# Side chain by side chain: a minibinder for a DUF4926 protein

The target is a DUF4926 domain-containing protein from Cyanophyceae, the cyanobacteria, and the sequence here may be just one domain of it. Its binding site spans several strands and neighboring loops, mixing acidic side chains with hydrophobic ones.

Target sequence: MNLITLHNSVALLEDIETCQFMTDSPIILPKGQVGTVVEIYKNGEAYEVEFSDQDGQAYALVTILAQKLICLHYEKPCLSTVS

The starting design is a helical minibinder of 94 residues: QPINYQKLRHENPRAYKNYIAIARAMKNLIQMTRSKEVKERLVRILNILLGLIFKSAEVIIKVAEEELSKLPFEEDELETVAELFEEFKRAMLQ

Folding the sequences together gives this model.
Amino acid sequence: MNLITLHNSVALLEDIETCQFMTDSPIILPKGQVGTVVEIYKNGEAYEVEFSDQDGQAYALVTILAQKLICLHYEKPCLSTVS
Amino acid sequence: QPINYQKLRHENPRAYKNYIAIARAMKNLIQMTRSKEVKERLVRILNILLGLIFKSAEVIIKVAEEELSKLPFEEDELETVAELFEEFKRAMLQ
């Protein structure tokens, strides 16, 4: 089951070639780079991901296939007793 | 003073939604446009629209339409521009 939802933090599973936000300047987003999901496409087949610096300014906004992302979970999961 | 859009998501979700819709539409327009002059003007339009993220969707859409209508897009770009603008309007109004 795909658990990626809006505003989840996600990390890249591979390097992604794209453009710096608002330019044609090519950049490479490295494997492991963390971004925030801002749109969901085709029932979770792809996502729009915003990559922002420490001042909250985007440096990339990229459509990325779901298989190239892993969701980063910070909140404690709902714990169940293992039987 | 630049807006911290990560903080905006929590402080004003409606304005953050406007920010995302504007950013996506303008990114896609800039990437599809061939003219460097038009790309530079699109960046200026983005900054205008980002200054309006606290306004109503109707105001933002009206300004976007007015500013985009001034740009000399190539004839074979016009269909894509129209599609991206319709997608932008839908995102703004949802």

Every structure below, and every gain, loss or tie, is computed rather than measured. Each mutant is made from the best design so far and compared with it.

## Y16N

Binder Y16, in helix 2, only grazes target H7, V38 and E50. The binder with Y16N is predicted to be a far weaker hit than the starting design, and it has no reliable bound position. Such light contacts don't explain so large a drop, though the ring may fill space that asparagine cannot.

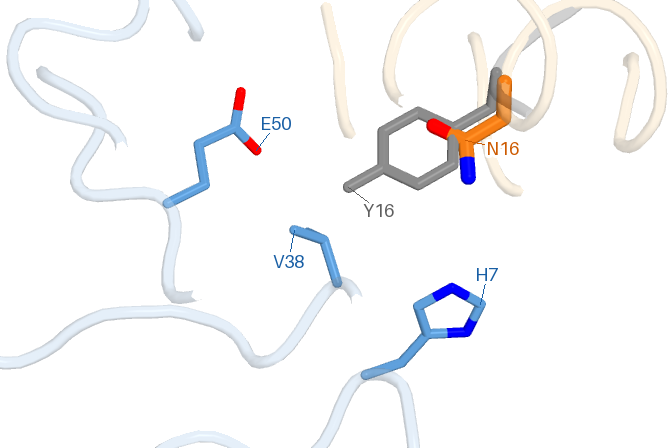
Y16N laid onto the earlier pose, with the old side chain gray, the new one orange, and target H7, V38 and E50 blue. Here and below, any dashes link polar atoms that lie close in one sampled model; the discussion ignores those that don't recur across predictions.

## N4F

Binder N4, in the loop before helix 1, rests against target D55 and hydrogen-bonds to its backbone. All told, the N4F variant is expected to bind much more weakly. Its placement becomes uncertain, perhaps because phenylalanine adds bulk and cannot make that hydrogen bond.

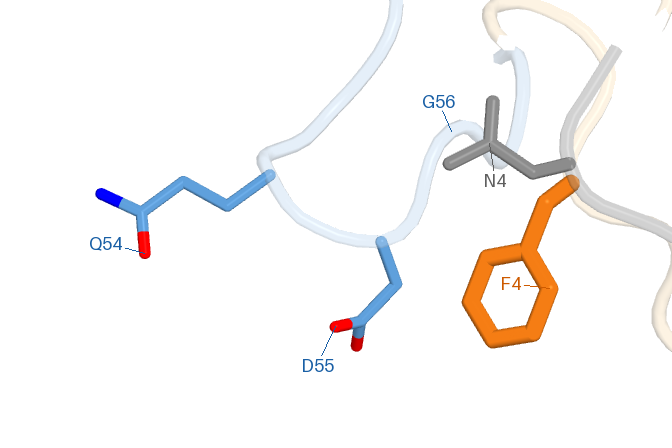
N4F beside target Q54, D55 and G56.

## N4R

Arginine now replaces the same asparagine, putting a positive charge near target D55. With N4R, the binder likely ranks far below the starting design. No convincing complex emerges, which suggests that an opposite charge cannot substitute for a short side chain fitted to the target's backbone.

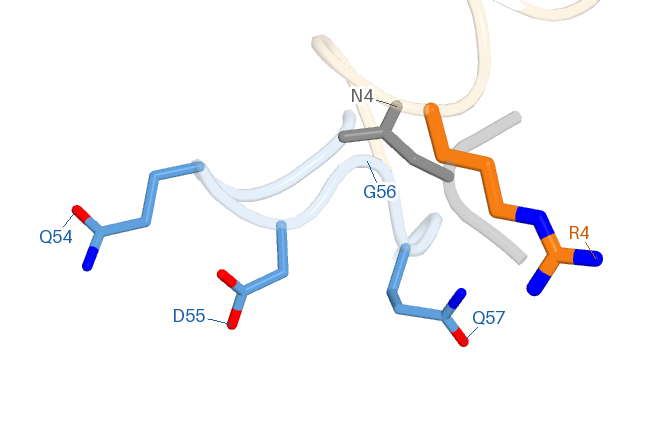
N4R laid onto the earlier pose, with target Q54, D55, G56 and Q57.

## R9Q

Binder R9, in helix 1, lies against target H7. R9Q gives a much weaker predicted hit than the starting design, with no dependable binding mode. Glutamine may offer the histidine ring less nonpolar surface than arginine's long stem does.

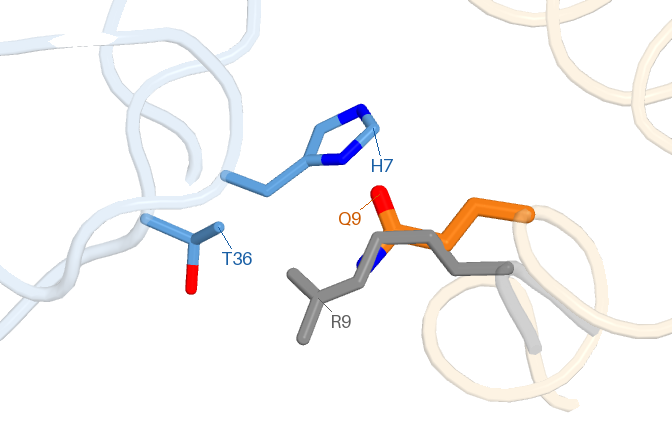
R9Q near target H7 and T36.

## N4Y

This mutation swaps binder N4, with its hydrogen bond to the target's D55 backbone, for tyrosine. Overall, the variant is modelled as binding far more weakly, and where it sits is unclear. Tyrosine can donate a hydrogen bond, but probably from too far out to stand in for asparagine.

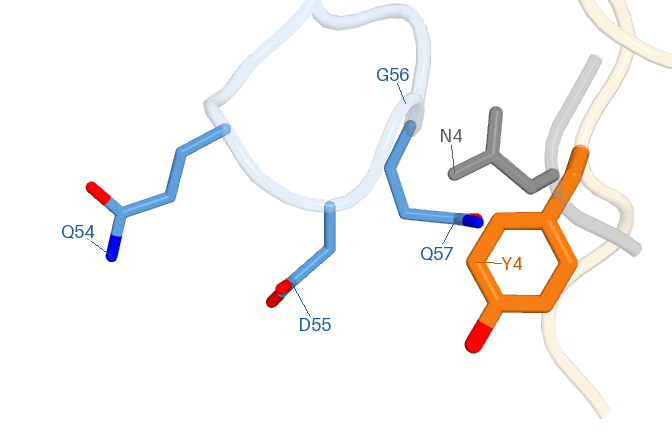
N4Y beside target Q54, D55, G56 and Q57.

## A21V

Binder A21 sits in helix 2 and has no consistent contact with the target. With A21V, the binder likely ranks below the starting design. Valine makes no lasting contact either, but binder R24 loses its hydrogen bond to target Y41. The branched side chain may disturb how the helix sits.

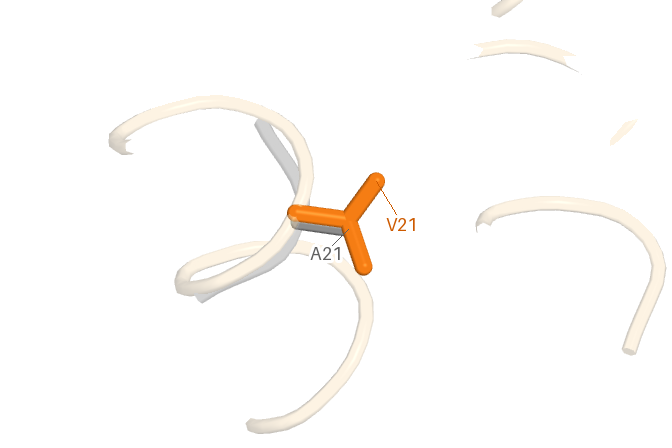
A21V, with no target residue close enough to draw.

## P2H

Binder P2, in the opening loop, brushes target Q57. The P2H binder is a weaker predicted hit, so the starting design remains the best so far. Histidine skims target D55 and Q57, which does little to explain the decline. Proline's rigidity may help hold the loop in shape.

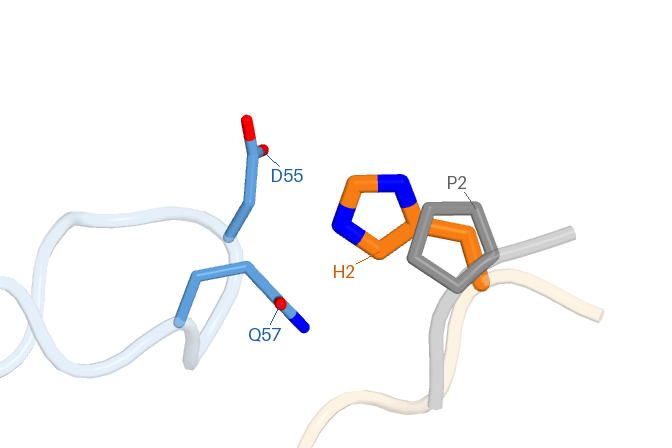
P2H near target D55 and Q57.

## R9L

Leucine takes the place of binder R9, against target H7. All told, the R9L variant is predicted to bind more strongly, and it becomes the best design so far.

L9 keeps the H7 contact. Farther along, binder M26 now meets target M22, and binder K27 meets target F21. A compact hydrophobic side chain may sit well on the histidine ring and let helix 2 settle closer.

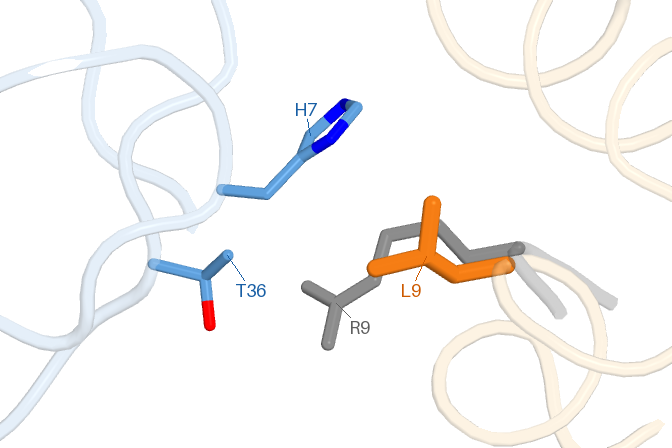
R9L near target H7 and T36.

## I20V

With R9L carried forward, the next mutation shortens binder I20, which leans on target V38 from helix 2. With I20V, the binder likely ranks alongside the best design so far. Valine still reaches V38, so the extra carbon seems dispensable. The design keeps I20.

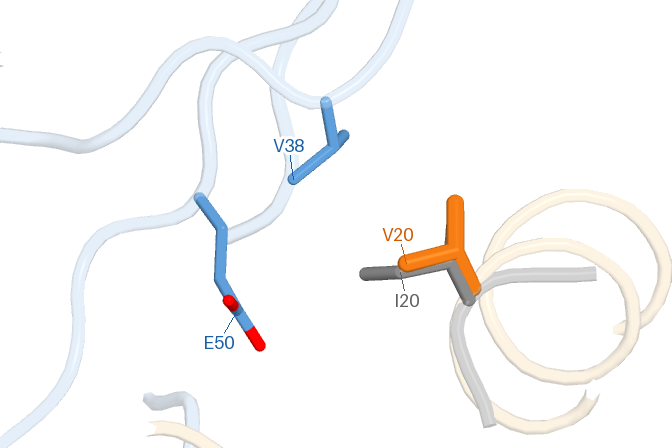
I20V beside target V38 and E50.

## N4Y on the R9L design

Tyrosine again replaces binder N4 and its bond to the target's D55 backbone, this time with L9 present. The mutant is computed to be a far weaker hit than the best design so far. It cannot be placed reliably, suggesting that leucine in helix 1 does not make up for a poor fit in the loop.

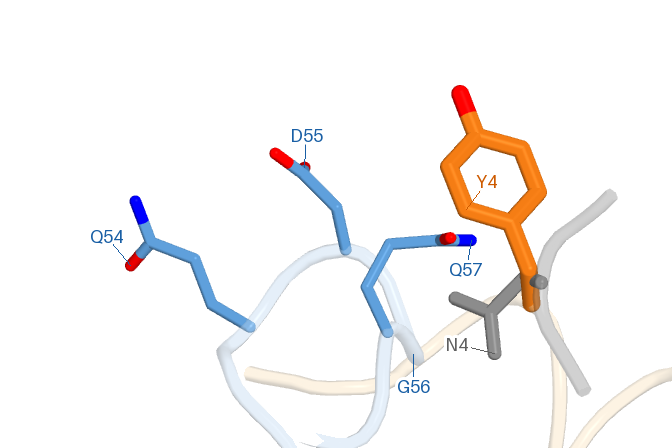
N4Y laid onto the earlier pose, with target Q54, D55, G56 and Q57.

## Y19F

Binder Y19, in helix 2, presses against target E50 and hydrogen-bonds to it. Phenylalanine removes only the hydroxyl. Overall, the Y19F variant is expected to bind much more weakly, with no trustworthy bound arrangement. The hydroxyl is probably a key anchor, since covering a carboxylate without giving it a hydrogen-bond partner is costly.

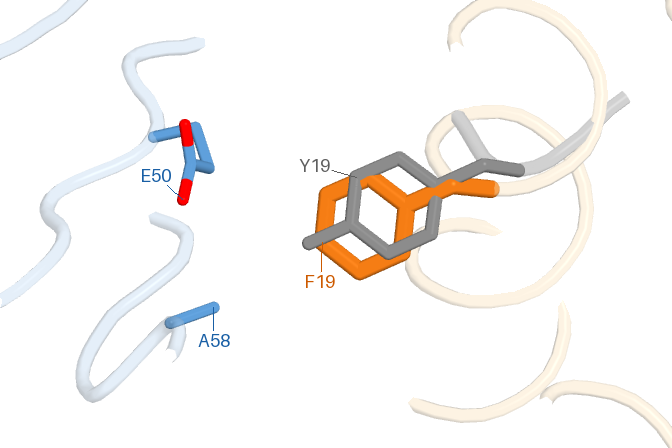
Y19F beside target E50 and A58.

## K39Y

Binder K39, in helix 3, lies against target D24 and forms a salt bridge with it. With K39Y, the binder likely falls far below the best design so far. Its position on the target is unresolved, plausibly because a neutral ring cannot replace the charge pair holding this target loop.

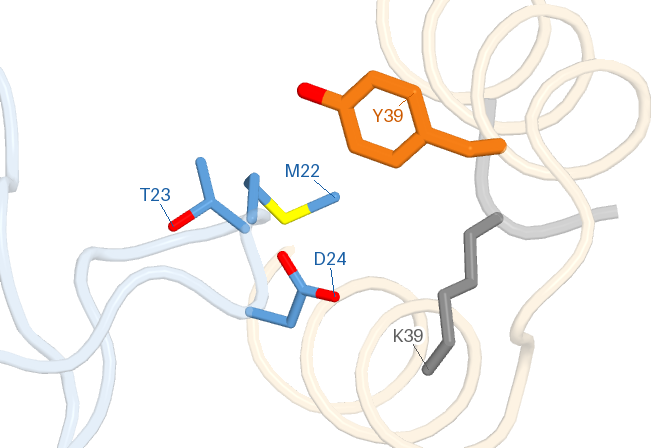
K39Y near target M22, T23 and D24.

## R24I

Binder R24, in helix 2, touches target E39, E48 and L61, forming a salt bridge with E39 and a hydrogen bond with target Y41. The binder with R24I is a stronger predicted hit than the best design so far, and R9L+R24I goes forward.

Of those contacts, isoleucine keeps only the one with E48, so they don't account for the gain. One possibility is that immobilizing arginine and stripping away its water cost more than its polar bonds repay.

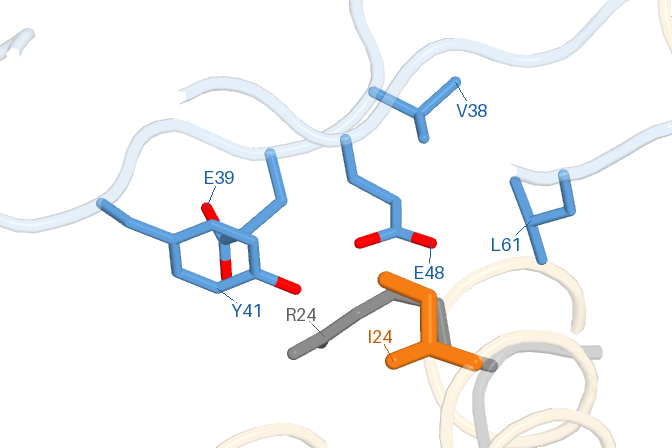
R24I among target V38, E39, Y41, E48 and L61.

## L9R

This mutation returns binder L9, which rests on target H7, to arginine. All told, the L9R variant is predicted to bind about as well as the best design so far, and leucine stays. Arginine also lies against H7. Leucine's earlier advantage apparently depends on context, fading once I24 is present.

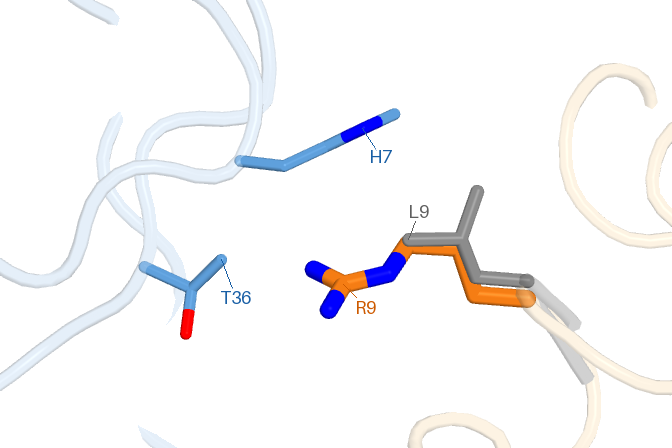
L9R near target H7 and T36.

## Q6R

Binder Q6, in helix 1, hydrogen-bonds to target E50 and S52 and nestles against S52 and G56. With Q6R, the binder likely ranks level with the best design so far, which keeps Q6. Arginine retains the S52 and G56 contacts but drops the bond to E50, suggesting that this bond contributes little.

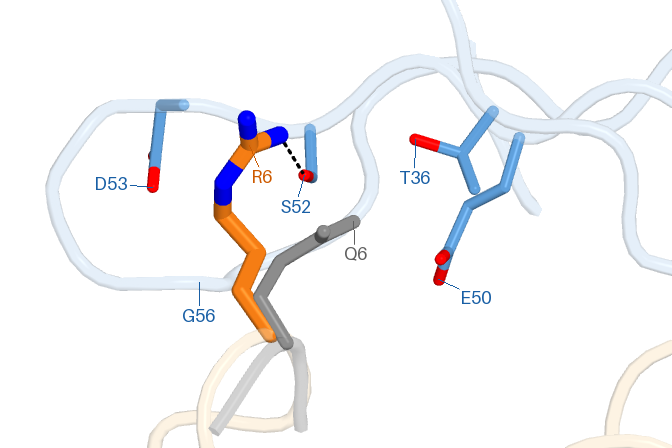
Q6R among target T36, E50, S52, D53 and G56.

## I30H

Binder I30, in helix 2, makes a hydrophobic contact with target M22. I30H yields a stronger predicted hit, making R9L+R24I+I30H the best design so far.

Histidine touches target M22 and T23 and hydrogen-bonds to the M22 backbone, while binder L46 gains a contact with target F21. The ring probably suits this loop because it offers both a flat packing surface and a polar nitrogen.

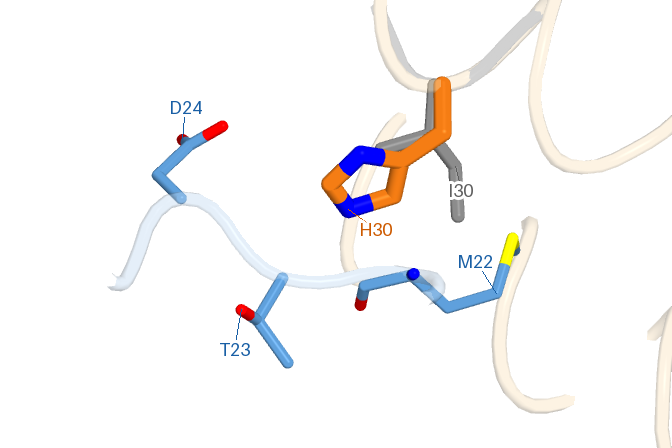
I30H beside target M22, T23 and D24.

## L42K

Binder L42, in helix 3, makes only glancing contact with target M22. Overall, the L42K variant is expected to bind more weakly, and it is not kept.

Lysine lies against M22 and hydrogen-bonds to its backbone, and binder H30 gains bonds to target D24 and the T23 backbone. However, binder K39, V43 and L46 lose their packing against target D24, M22 and F21, respectively. The added hydrogen bonds seem not to repay that loss of close fit.

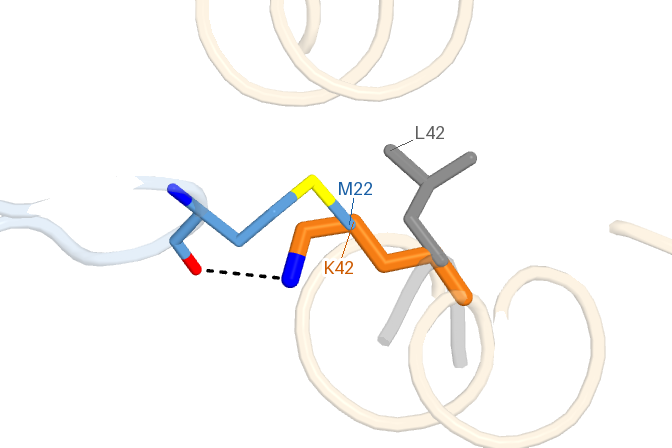
L42K beside target M22.

## The best design: R9L+R24I+I30H

The best design overall carries R9L+R24I+I30H. It is predicted to be a far better binder than the start, and its interface is modelled with confidence.

Final sequence: QPINYQKLLHENPRAYKNYIAIAIAMKNLHQMTRSKEVKERLVRILNILLGLIFKSAEVIIKVAEEELSKLPFEEDELETVAELFEEFKRAMLQ

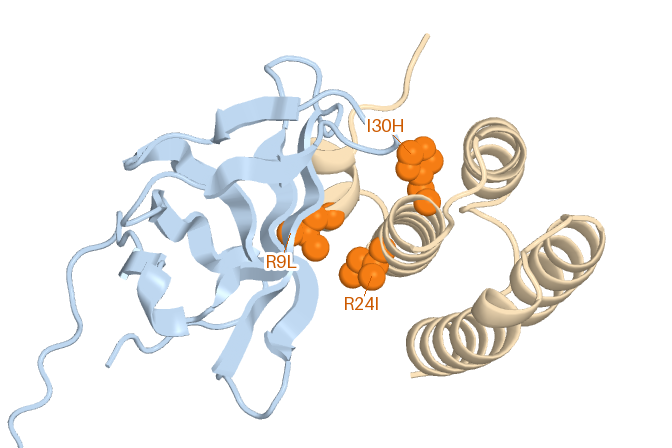
The whole final complex, with the target pale blue, the binder pale orange and the side chains that differ from the start as orange spheres.

## What this target wants from a binder

The predictions favor a few well-placed polar side chains: binder N4 beside target D55, the binder's Y19 hydroxyl on target E50, and binder K39 paired with target D24. N4 only rests against D55 in the final model, so its small size may matter as much as its hydrogen bonding. That model also has backbone hydrogen bonds from binder I3 and Y5 to target Q57 and G56, and a salt bridge from binder K27 to target E48, though no mutant tests these.

Along the target's strands, the predictions favor nonpolar packing. Target H7 takes the ring of binder Y16 and either leucine or arginine at position 9. Target V38 accepts isoleucine or valine at binder position 20, and isoleucine beats arginine at position 24 despite the acidic surroundings. The target's F21 and M22 loop suits hydrophobic neighbors, namely binder A23, M26, V43 and L46, with binder H30 reaching its backbone.

The changes to avoid in the binder, going by these predictions, are large side chains at position 4, glutamine at 9, asparagine at 16, phenylalanine at 19 and tyrosine at 39. Binder P2, A21 and L42 also fare better than their tested replacements, despite having little or no contact with the target. Extra hydrogen bonds appear to be a poor trade when they come at the expense of packing.